# Editing a minibinder against a bacterial DNA-deoxyinosine glycosylase

The target, bacterial DNA-deoxyinosine glycosylase (possibly a single domain): MSPTPSPTLHSFAPIEAPDAKVLVLGSMPGAASLTAGRYYAHPQNRFWPIMGTAVGAGPELAYEQRLERLRAAGIALWDVLAECEREGSLDSAIRDETAVANDFPGFLARHRQVRTLLFNGAKAEHAFRRFVLKPLARPDLILRRLPSTSPANASQRNETKWTAWREALREAGVAVAD

The starting binder, 75 residues long: MRIDFAKLSKEERAALLLRRFRERGLDKGPNREKAEELAERILEAEDEDEEVDAALEVFDGNDAMMFQIEDLLYA

Modelled complex:
Amino acid sequence: MSPTPSPTLHSFAPIEAPDAKVLVLGSMPGAASLTAGRYYAHPQNRFWPIMGTAVGAGPELAYEQRLERLRAAGIALWDVLAECEREGSLDSAIRDETAVANDFPGFLARHRQVRTLLFNGAKAEHAFRRFVLKPLARPDLILRRLPSTSPANASQRNETKWTAWREALREAGVAVAD
Amino acid sequence: MRIDFAKLSKEERAALLLRRFRERGLDKGPNREKAEELAERILEAEDEDEEVDAALEVFDGNDAMMFQIEDLLYA
């Protein structure tokens, strides 16, 4: 019997325009997103409803139109990890180091106006701090964790998530709807 | 049928995590100690992001926890 190799997951290209003001980061796309080839594709994920209230990039629009609204608002979108293997061992005797970060030095060189990174949940912030932050040597970046938009984040009401996201985007220079 | 995580107490989530570690054979030695530490931190967490914080801190250096925490706690 041959073991089934763990598939290598690959994240998406960033959503970006030259005038981006803020970078929004997940850790790695979820299964629904990978299957669809689209950011935050799970129907219960609150990302797109929140972007709808903040900058008009809501789920009522076709996906590409949502991306155009993000770009027009100065919102770039990416994930921390470029690739990883999905399955691994939790055994403390095993060091399972399959993750590869995206090229953040290259991104930030292309987007010199981006000073704020917004992490969609704890996983994104942990991934960035673990794989990217120290060698990046950018203590000037403003790093903010926001409540995860994942359906698993059941303890926070949508109103709380919407307020936190809107405030963070506004503080990063995005024109946010009232 | 999926578990409604909004209805689980912190104690129930901690117990579920310990059971899932046992089901994976991770209930002895250092693995047991880490699982018990995580369970204790879940009892003190204020929200799900703090539960994720605890898991990633207790299992620092293990990429698998980043991808499996939702299955361990919320699936």
């Amino acid at each position: 019997m041959s073991p089934t190799p763990s598939p290598t997951l690959h994240s998406f290209a960033p959503i970006e325009a030259p005038d981006a003001k803020v970078l929004v980061l997940g850790s790695m796309p979820g299964a629904a997103s990978l299957t669809a080839g689209r950011y935050y594709a799970h129907p219960q994920n609150r990302f797109w409803p929140i972007m709808g209230t903040a900058v008009g990039a809501g789920p009522e629009l076709a996906y590409e139109q949502r991306l155009e609204r993000l770009r027009a608002a100065g919102i770039a979108l990416w994930d921390v990890l470029a690739e990883c293997e999905r399955e691994g061992s939790l055994d403390s005797a095993i060091r399972d180091e399959t993750a590869v970060a995206n090229d953040f030095p290259g991104f930030l060189a292309r987007h010199r106006q981006v000073r704020t990174l917004l992490f969609n949940g704890a996983k994104a912030e942990h991934a960035f701090r673990r794989f990217v932050l120290k060698p990046l040597a950018r203590p000037d970046l403003i790093l903010r964790r926001l409540p995860s938009t994942s359906p698993a984040n059941a303890s926070q009401r949508n109103e709380t998530k919407w307020t936190a996201w809107r405030e963070a985007l506004r503080e990063a220079g995005v024109a946010v709807a009232d | 049928m999926r578990i409604d995580f909004a209805k689980l107490s912190k104690e129930e989530r901690a117990a579920l995590l310990l059971r899932r570690f046992r089901e994976r054979g991770l209930d002895k030695g250092p693995n047991r100690e880490k699982a018990e530490e995580l369970a204790e931190r879940i009892l003190e967490a204020e929200d799900e992001d703090e539960e994720v914080d605890a898991a990633l801190e207790v299992f620092d250096g293990n990429d698998a926890m980043m991808f499996q925490i939702e299955d361990l706690l919320y699936a």

At the site, binder helix 3 lay against the target helix carrying A122, K123 and H126 and reached the target loop from S148 to Q156. Binder helix 4 met the same target helix and another target loop, around G88 and L90. Residues numbered above 75 belong to the target, and lower numbers belong to the binder unless marked otherwise.

All structures and changes in binding were computed, not measured. Each round edited the best design so far, called the reference, and was compared with it.

## Round 1: A6G + D63F

With A6G + D63F, predicted affinity was higher. In helix 4, D63 had formed a salt bridge with target R130 and hydrogen bonds to the backbone of D96, T98 and A99. F63 instead packed against target K123, H126, A127, R130 and F131, with a backbone hydrogen bond to E97. Aromatic rings and the hydrocarbon stems of lysine and arginine make good neighbours for phenylalanine. G6, in a loop, only grazed target A154, so F63 seemed the likelier contributor, though this round did not separate them. Both edits were carried forward.

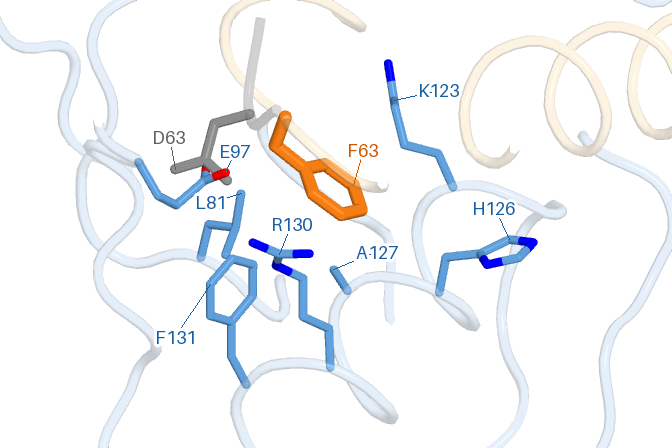
D63F is shown with the old side chain in gray, the new one in orange and target residues, including K123, H126 and F131, in blue. These views use one predicted model apiece and draw its polar contacts as dashes; the discussion ignores those that don't recur across predictions.

## Round 2: L26T + F63Q

L26T + F63Q came out far behind in the prediction and was dropped. In the reference, loop residue L26 rested on target L90 and D91, while F63 lay against the target helix. The variant could not be placed reliably on the target. Making both hydrophobic side chains polar plausibly cost packing, but each edit's share was unknown.

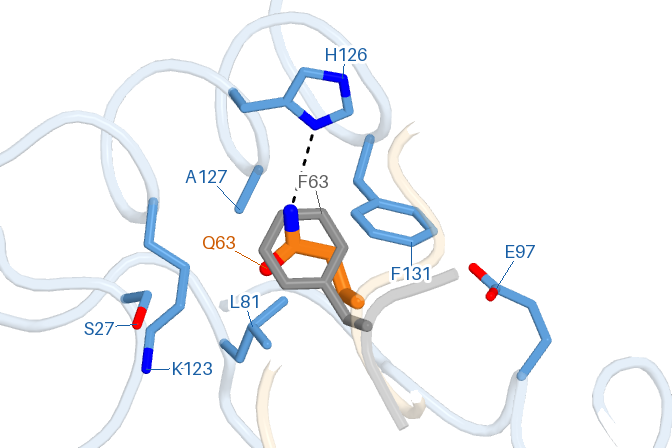
F63Q is shown among target L81, K123, H126, A127 and F131.

## Round 3: Q68R

The predicted effect of Q68R was negative, so glutamine stayed. From helix 4, Q68 had hydrogen-bonded to the backbone of target G88, S89 and L90. Arginine still packed against G88 and L90, but its hydrogen bonds shifted to E87 and G88. The shorter amide, which can both donate and accept, may have matched this loop better.

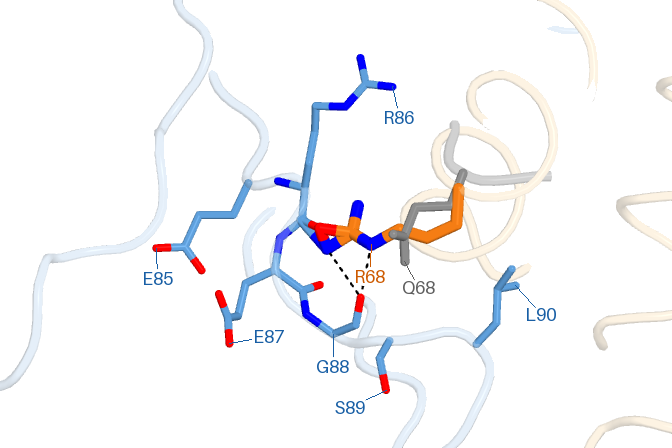
Q68R is shown beside target residues E85 to L90.

## Round 4: Q68M

Q68M lowered predicted affinity and was set aside. Methionine lost glutamine's hydrogen bonds to the target loop and only brushed target R86, although binder D71 gained a salt bridge with R86. Together with arginine's result, this suggested that both the length and the polar tip of glutamine mattered.

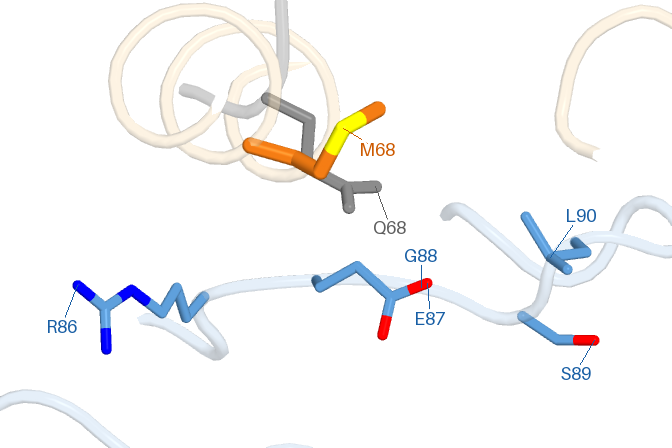
Q68M appears alongside target residues R86 to L90.

## Round 5: E46R

E46R came out behind in the prediction and was not kept. Loop residue E46 had made only glancing contact with target S155, and arginine found no lasting partner. Elsewhere, binder E48 lost its hydrogen bond to target A154, and F67 lost contact with target M28. Charge reversal may have acted indirectly, but the local contacts did not explain the result.

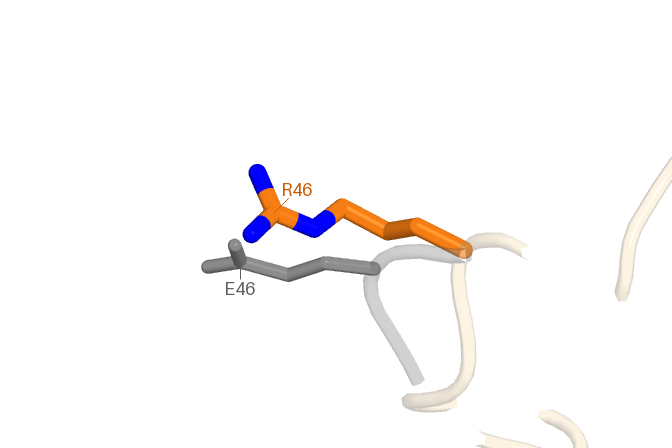
E46R is shown with no target residue near enough to draw.

## Round 6: L56I

Predicted affinity was lower with L56I, and leucine was retained. Both side chains packed from helix 3 against target H126, so the direct partner was unchanged, though binder F59 lost contact with target L90. Isoleucine branches closer to the backbone and favors helices less, which may have disturbed the fit.

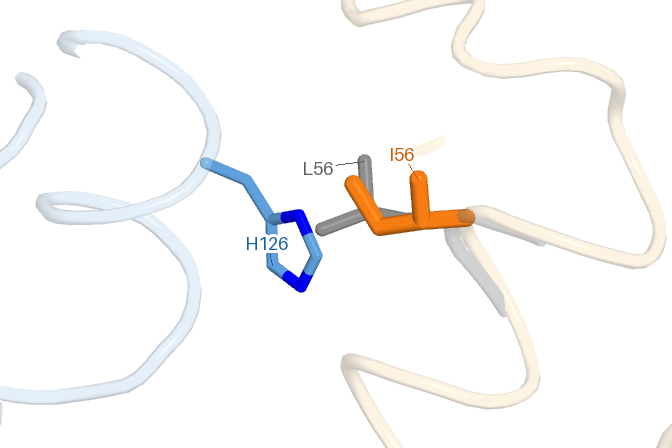
L56I is shown next to target H126.

## Round 7: D47L

D47L had a strongly negative predicted effect and was discarded. D47, in the loop before helix 3, had packed against target Q156 and hydrogen-bonded to it. No dependable bound arrangement emerged for the variant. A leucine side chain cannot make that bond, and aspartate often stabilizes the start of a helix, so either loss could have contributed.

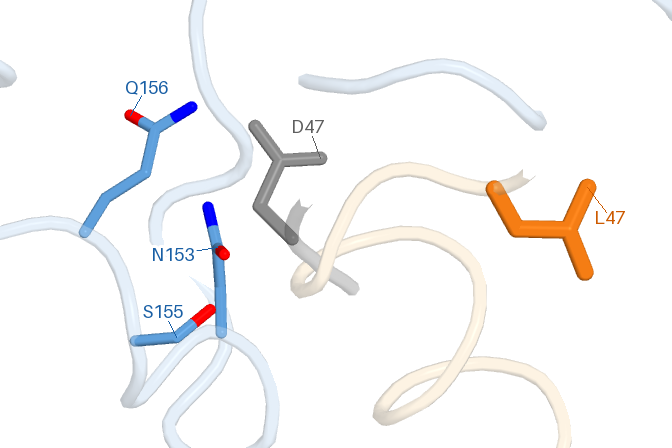
D47L is shown with the variant laid onto the earlier design's pose, near target N153, S155 and Q156.

## Round 8: N62R

N62R fell behind in the prediction, leaving the reference unchanged. In the loop before helix 4, N62 had hydrogen-bonded to the backbone of target R95. Arginine merely skimmed target D96, and binder P30 lost its packing on target D91, S92 and A93. Although other contacts formed, the compact asparagine probably suited this turn better.

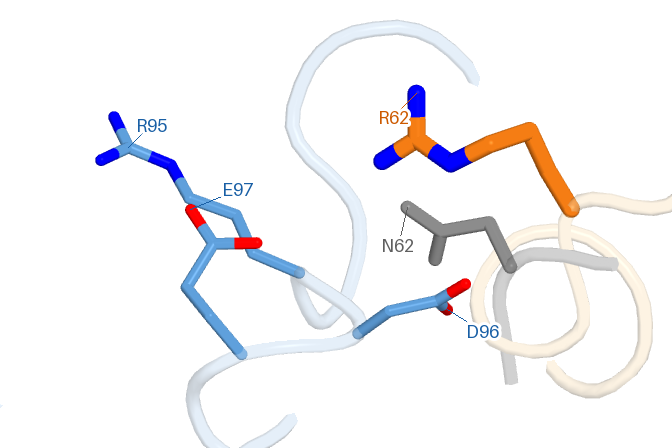
N62R is shown near target R95, D96 and E97.

## Round 9: E48T

For E48T, predicted affinity was lower, and the edit was dropped. At the start of helix 3, E48 had packed against target A152, N153 and S155 and hydrogen-bonded to A154 and S155. Threonine reached only N153, through packing and a hydrogen bond. It was probably too short to span this loop.

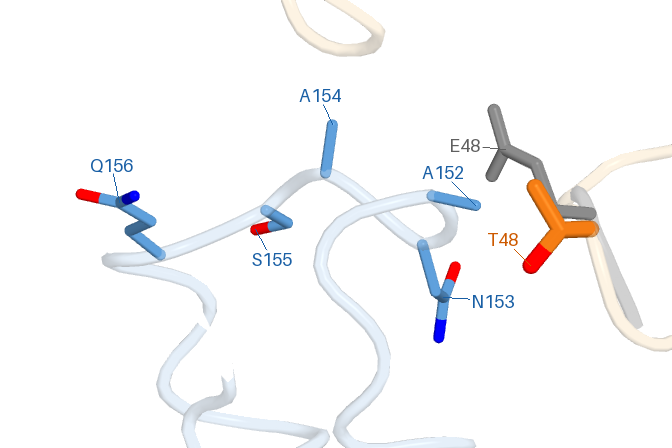
E48T appears beside target residues A152 to Q156.

## Round 10: F67V

F67V had a negative predicted effect and was not adopted. The ring of F67, in helix 4, had touched target M28, C84 and R86, whereas valine kept only R86. The smaller side chain likely left the nonpolar surface of the methionine and cysteine uncovered.

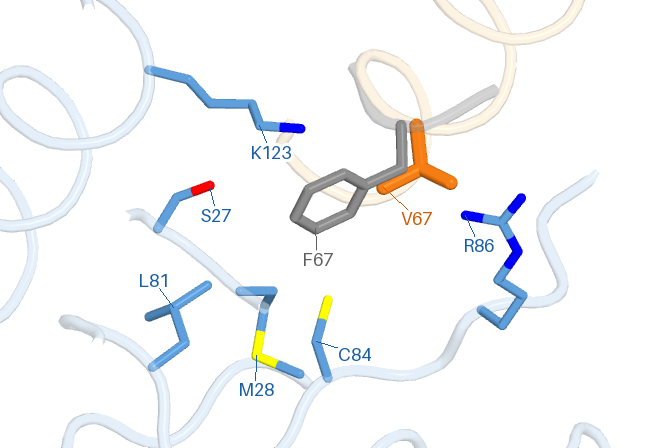
F67V is shown with target M28, L81, C84 and R86.

## Round 11: E48Y

E48Y came out ahead in the prediction and joined the reference. Tyrosine gave up glutamate's hydrogen bonds to target A154 and S155, kept the packing on A152 and N153, and added S148. Binder D71 also gained a salt bridge with target R86. A broad ring against small loop residues apparently offered enough to outweigh the lost bonds, with a reach that threonine had lacked.

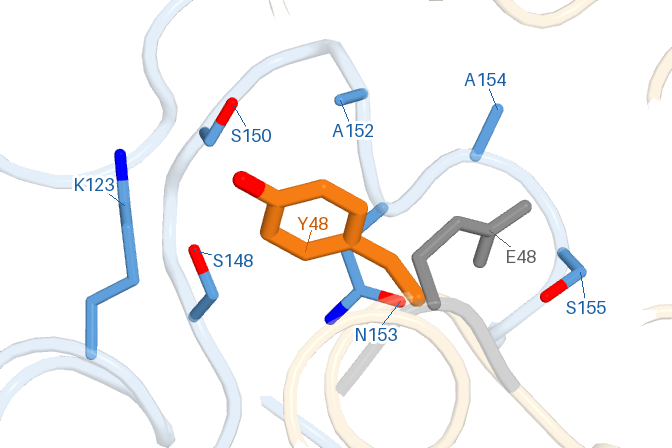
E48Y is shown against target S148, A152, N153 and S155.

## Round 12: N31D

With N31D, predicted affinity was lower, so asparagine remained. This helix 2 position was marginal in both designs: N31 grazed target S92, and D31 grazed target L90. A new negative charge near target D91 might have been unfavorable, but the contacts gave no clear explanation.

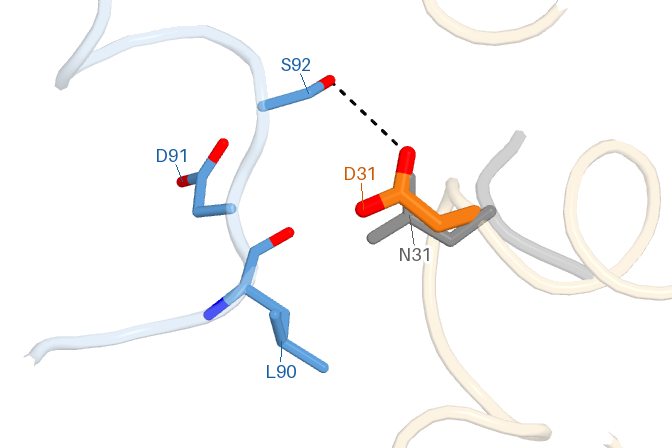
N31D is shown near target L90, D91 and S92.

## Round 13: Y48M + D49G

The predicted effect of Y48M + D49G was strongly negative, and neither edit was kept. In the reference, D49 in helix 3 packed against target G121 and A122 and hydrogen-bonded to the backbone of A122 and S148. The variant's placement was too uncertain to assign contacts. It lacked both that carboxylate and the Y48 ring, and glycine may also have loosened the helix.

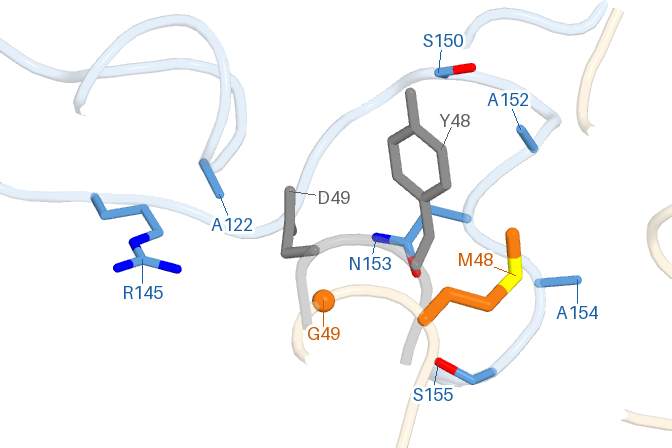
Y48M + D49G is shown with target A122, R145, A152 and N153.

## Round 14: Y48W + D49A

Y48W + D49A gave much lower predicted affinity and was discarded. Again, no trustworthy complex emerged. Tryptophan is aromatic and alanine favors helices, yet together they could not replace Y48 and D49. Loss of the aspartate's bonds to the target backbone was a plausible common cause, but position 49 was never edited alone, and tryptophan may have been too bulky.

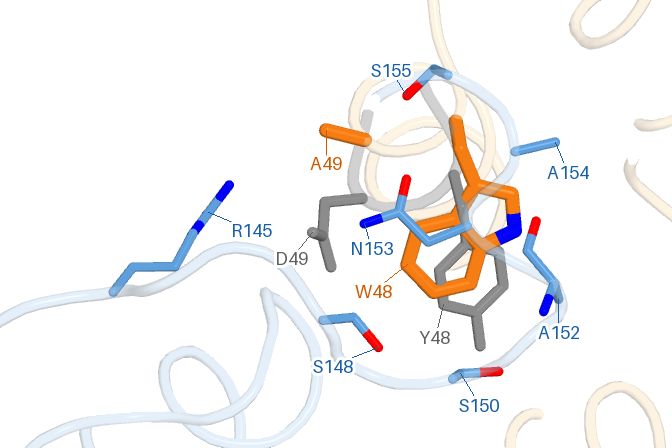
Y48W + D49A appears with target R145, S148, A152 and N153.

## Round 15: R24K

Predicted affinity was higher with R24K, which was carried forward. In helix 1, R24 had no stable contact with the target, and lysine only brushed target L90. The edit kept the positive charge on a slimmer side chain, but so faint a contact did not account for the gain.

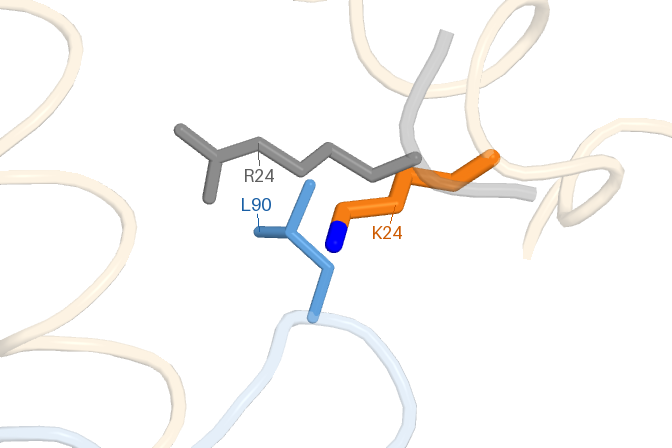
R24K is shown near target L90, with the old binder laid onto the new pose.

## Round 16: L56F

L56F finished far behind in the prediction, so leucine stayed. Phenylalanine touched the same target residues, K123 and H126, while binder M66 lost its packing on K123. The larger, rigid ring may have crowded the interface. Taken with L56I, this suggested that leucine's shape mattered beyond its hydrophobicity.

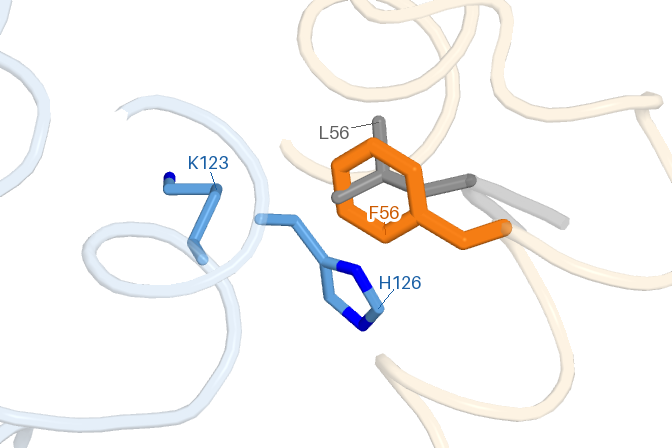
L56F is shown against target K123 and H126.

## Round 17: F63D

F63D, a return to the starting residue, made predicted affinity much lower and was rejected. F63 had been packed among target L81, K123, H126, A127 and F131. Aspartate regained the salt bridge with target R130 but packed only against R130 and F131. This edit isolated position 63, supporting the inference that nonpolar packing there was worth more than a charge pair.

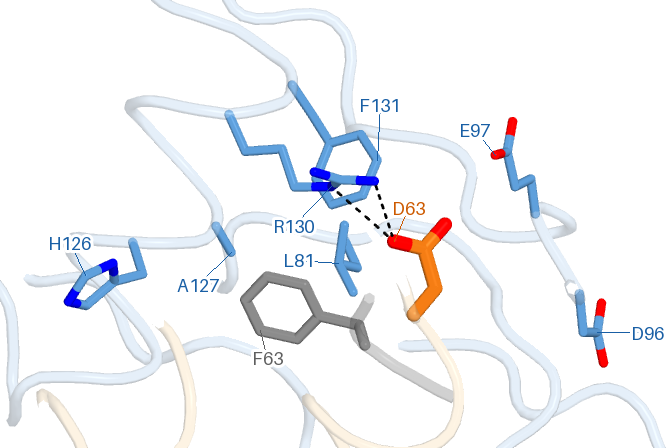
F63D is shown among target L81, H126, A127, R130 and F131.

## Round 18: Y48L

Y48L had a large negative predicted effect, and tyrosine was retained. Leucine still packed against target A152 and N153 and made a backbone hydrogen bond to N153, but it no longer reached S148. Hydrophobicity alone seemed insufficient: like threonine, leucine covered less of this loop than either glutamate or tyrosine.

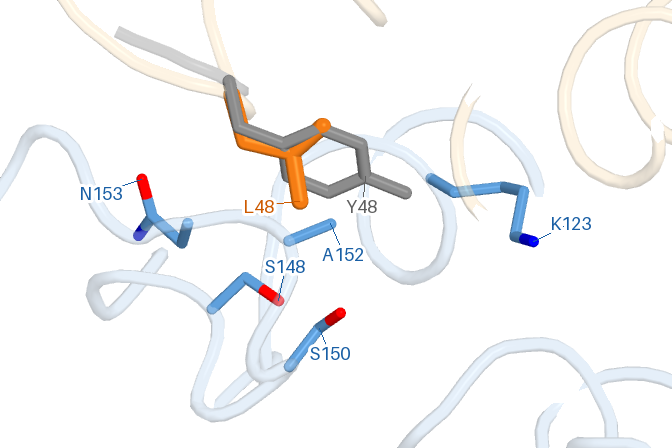
Y48L is shown beside target S148, A152 and N153.

## The final design: A6G + R24K + E48Y + D63F

The best design overall was the reference established in round 15, whose predicted affinity was much higher than that of the starting binder.

Its sequence: MRIDFGKLSKEERAALLLRRFREKGLDKGPNREKAEELAERILEAEDYDEEVDAALEVFDGNFAMMFQIEDLLYA

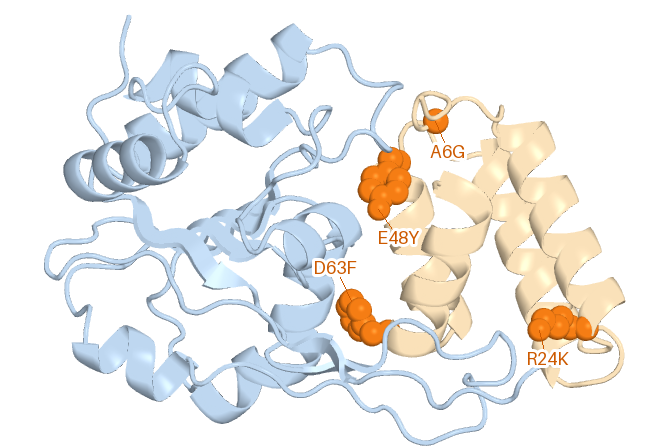
The whole final complex is shown with the target in pale blue, the binder in pale orange and the side chains that differ from the start as orange spheres.

## What this target wants from a binder

The predictions favored an interface carried by binder helices 3 and 4, with aromatic side chains at distinct patches: phenylalanine at 63 against the target helix and L81, tyrosine at 48 across target S148, A152 and N153, and phenylalanine at 67 against target M28 and C84. At 56, they preferred leucine to either isoleucine or phenylalanine.

Around this packing, they favored aspartate at 47, asparagine at 62 and glutamine at 68, although the hydrogen bonds seen earlier at these positions did not persist in the final model. Aspartate at 49, bonded to the target backbone, also looked worth keeping, on the evidence of paired edits only. Binder D53, E70 and D71 paired with target R145, K123 and R86 respectively, and binder R20, F21, L26 and M65 surrounded target L90, but none of these was tested alone. Lysine was preferred to arginine at 24 for unclear reasons.

The predictions argued against trading the aromatic rings for smaller or polar side chains, placing arginine at 46, 62 or 68, adding a negative charge at 31, and making 47 or 68 hydrophobic.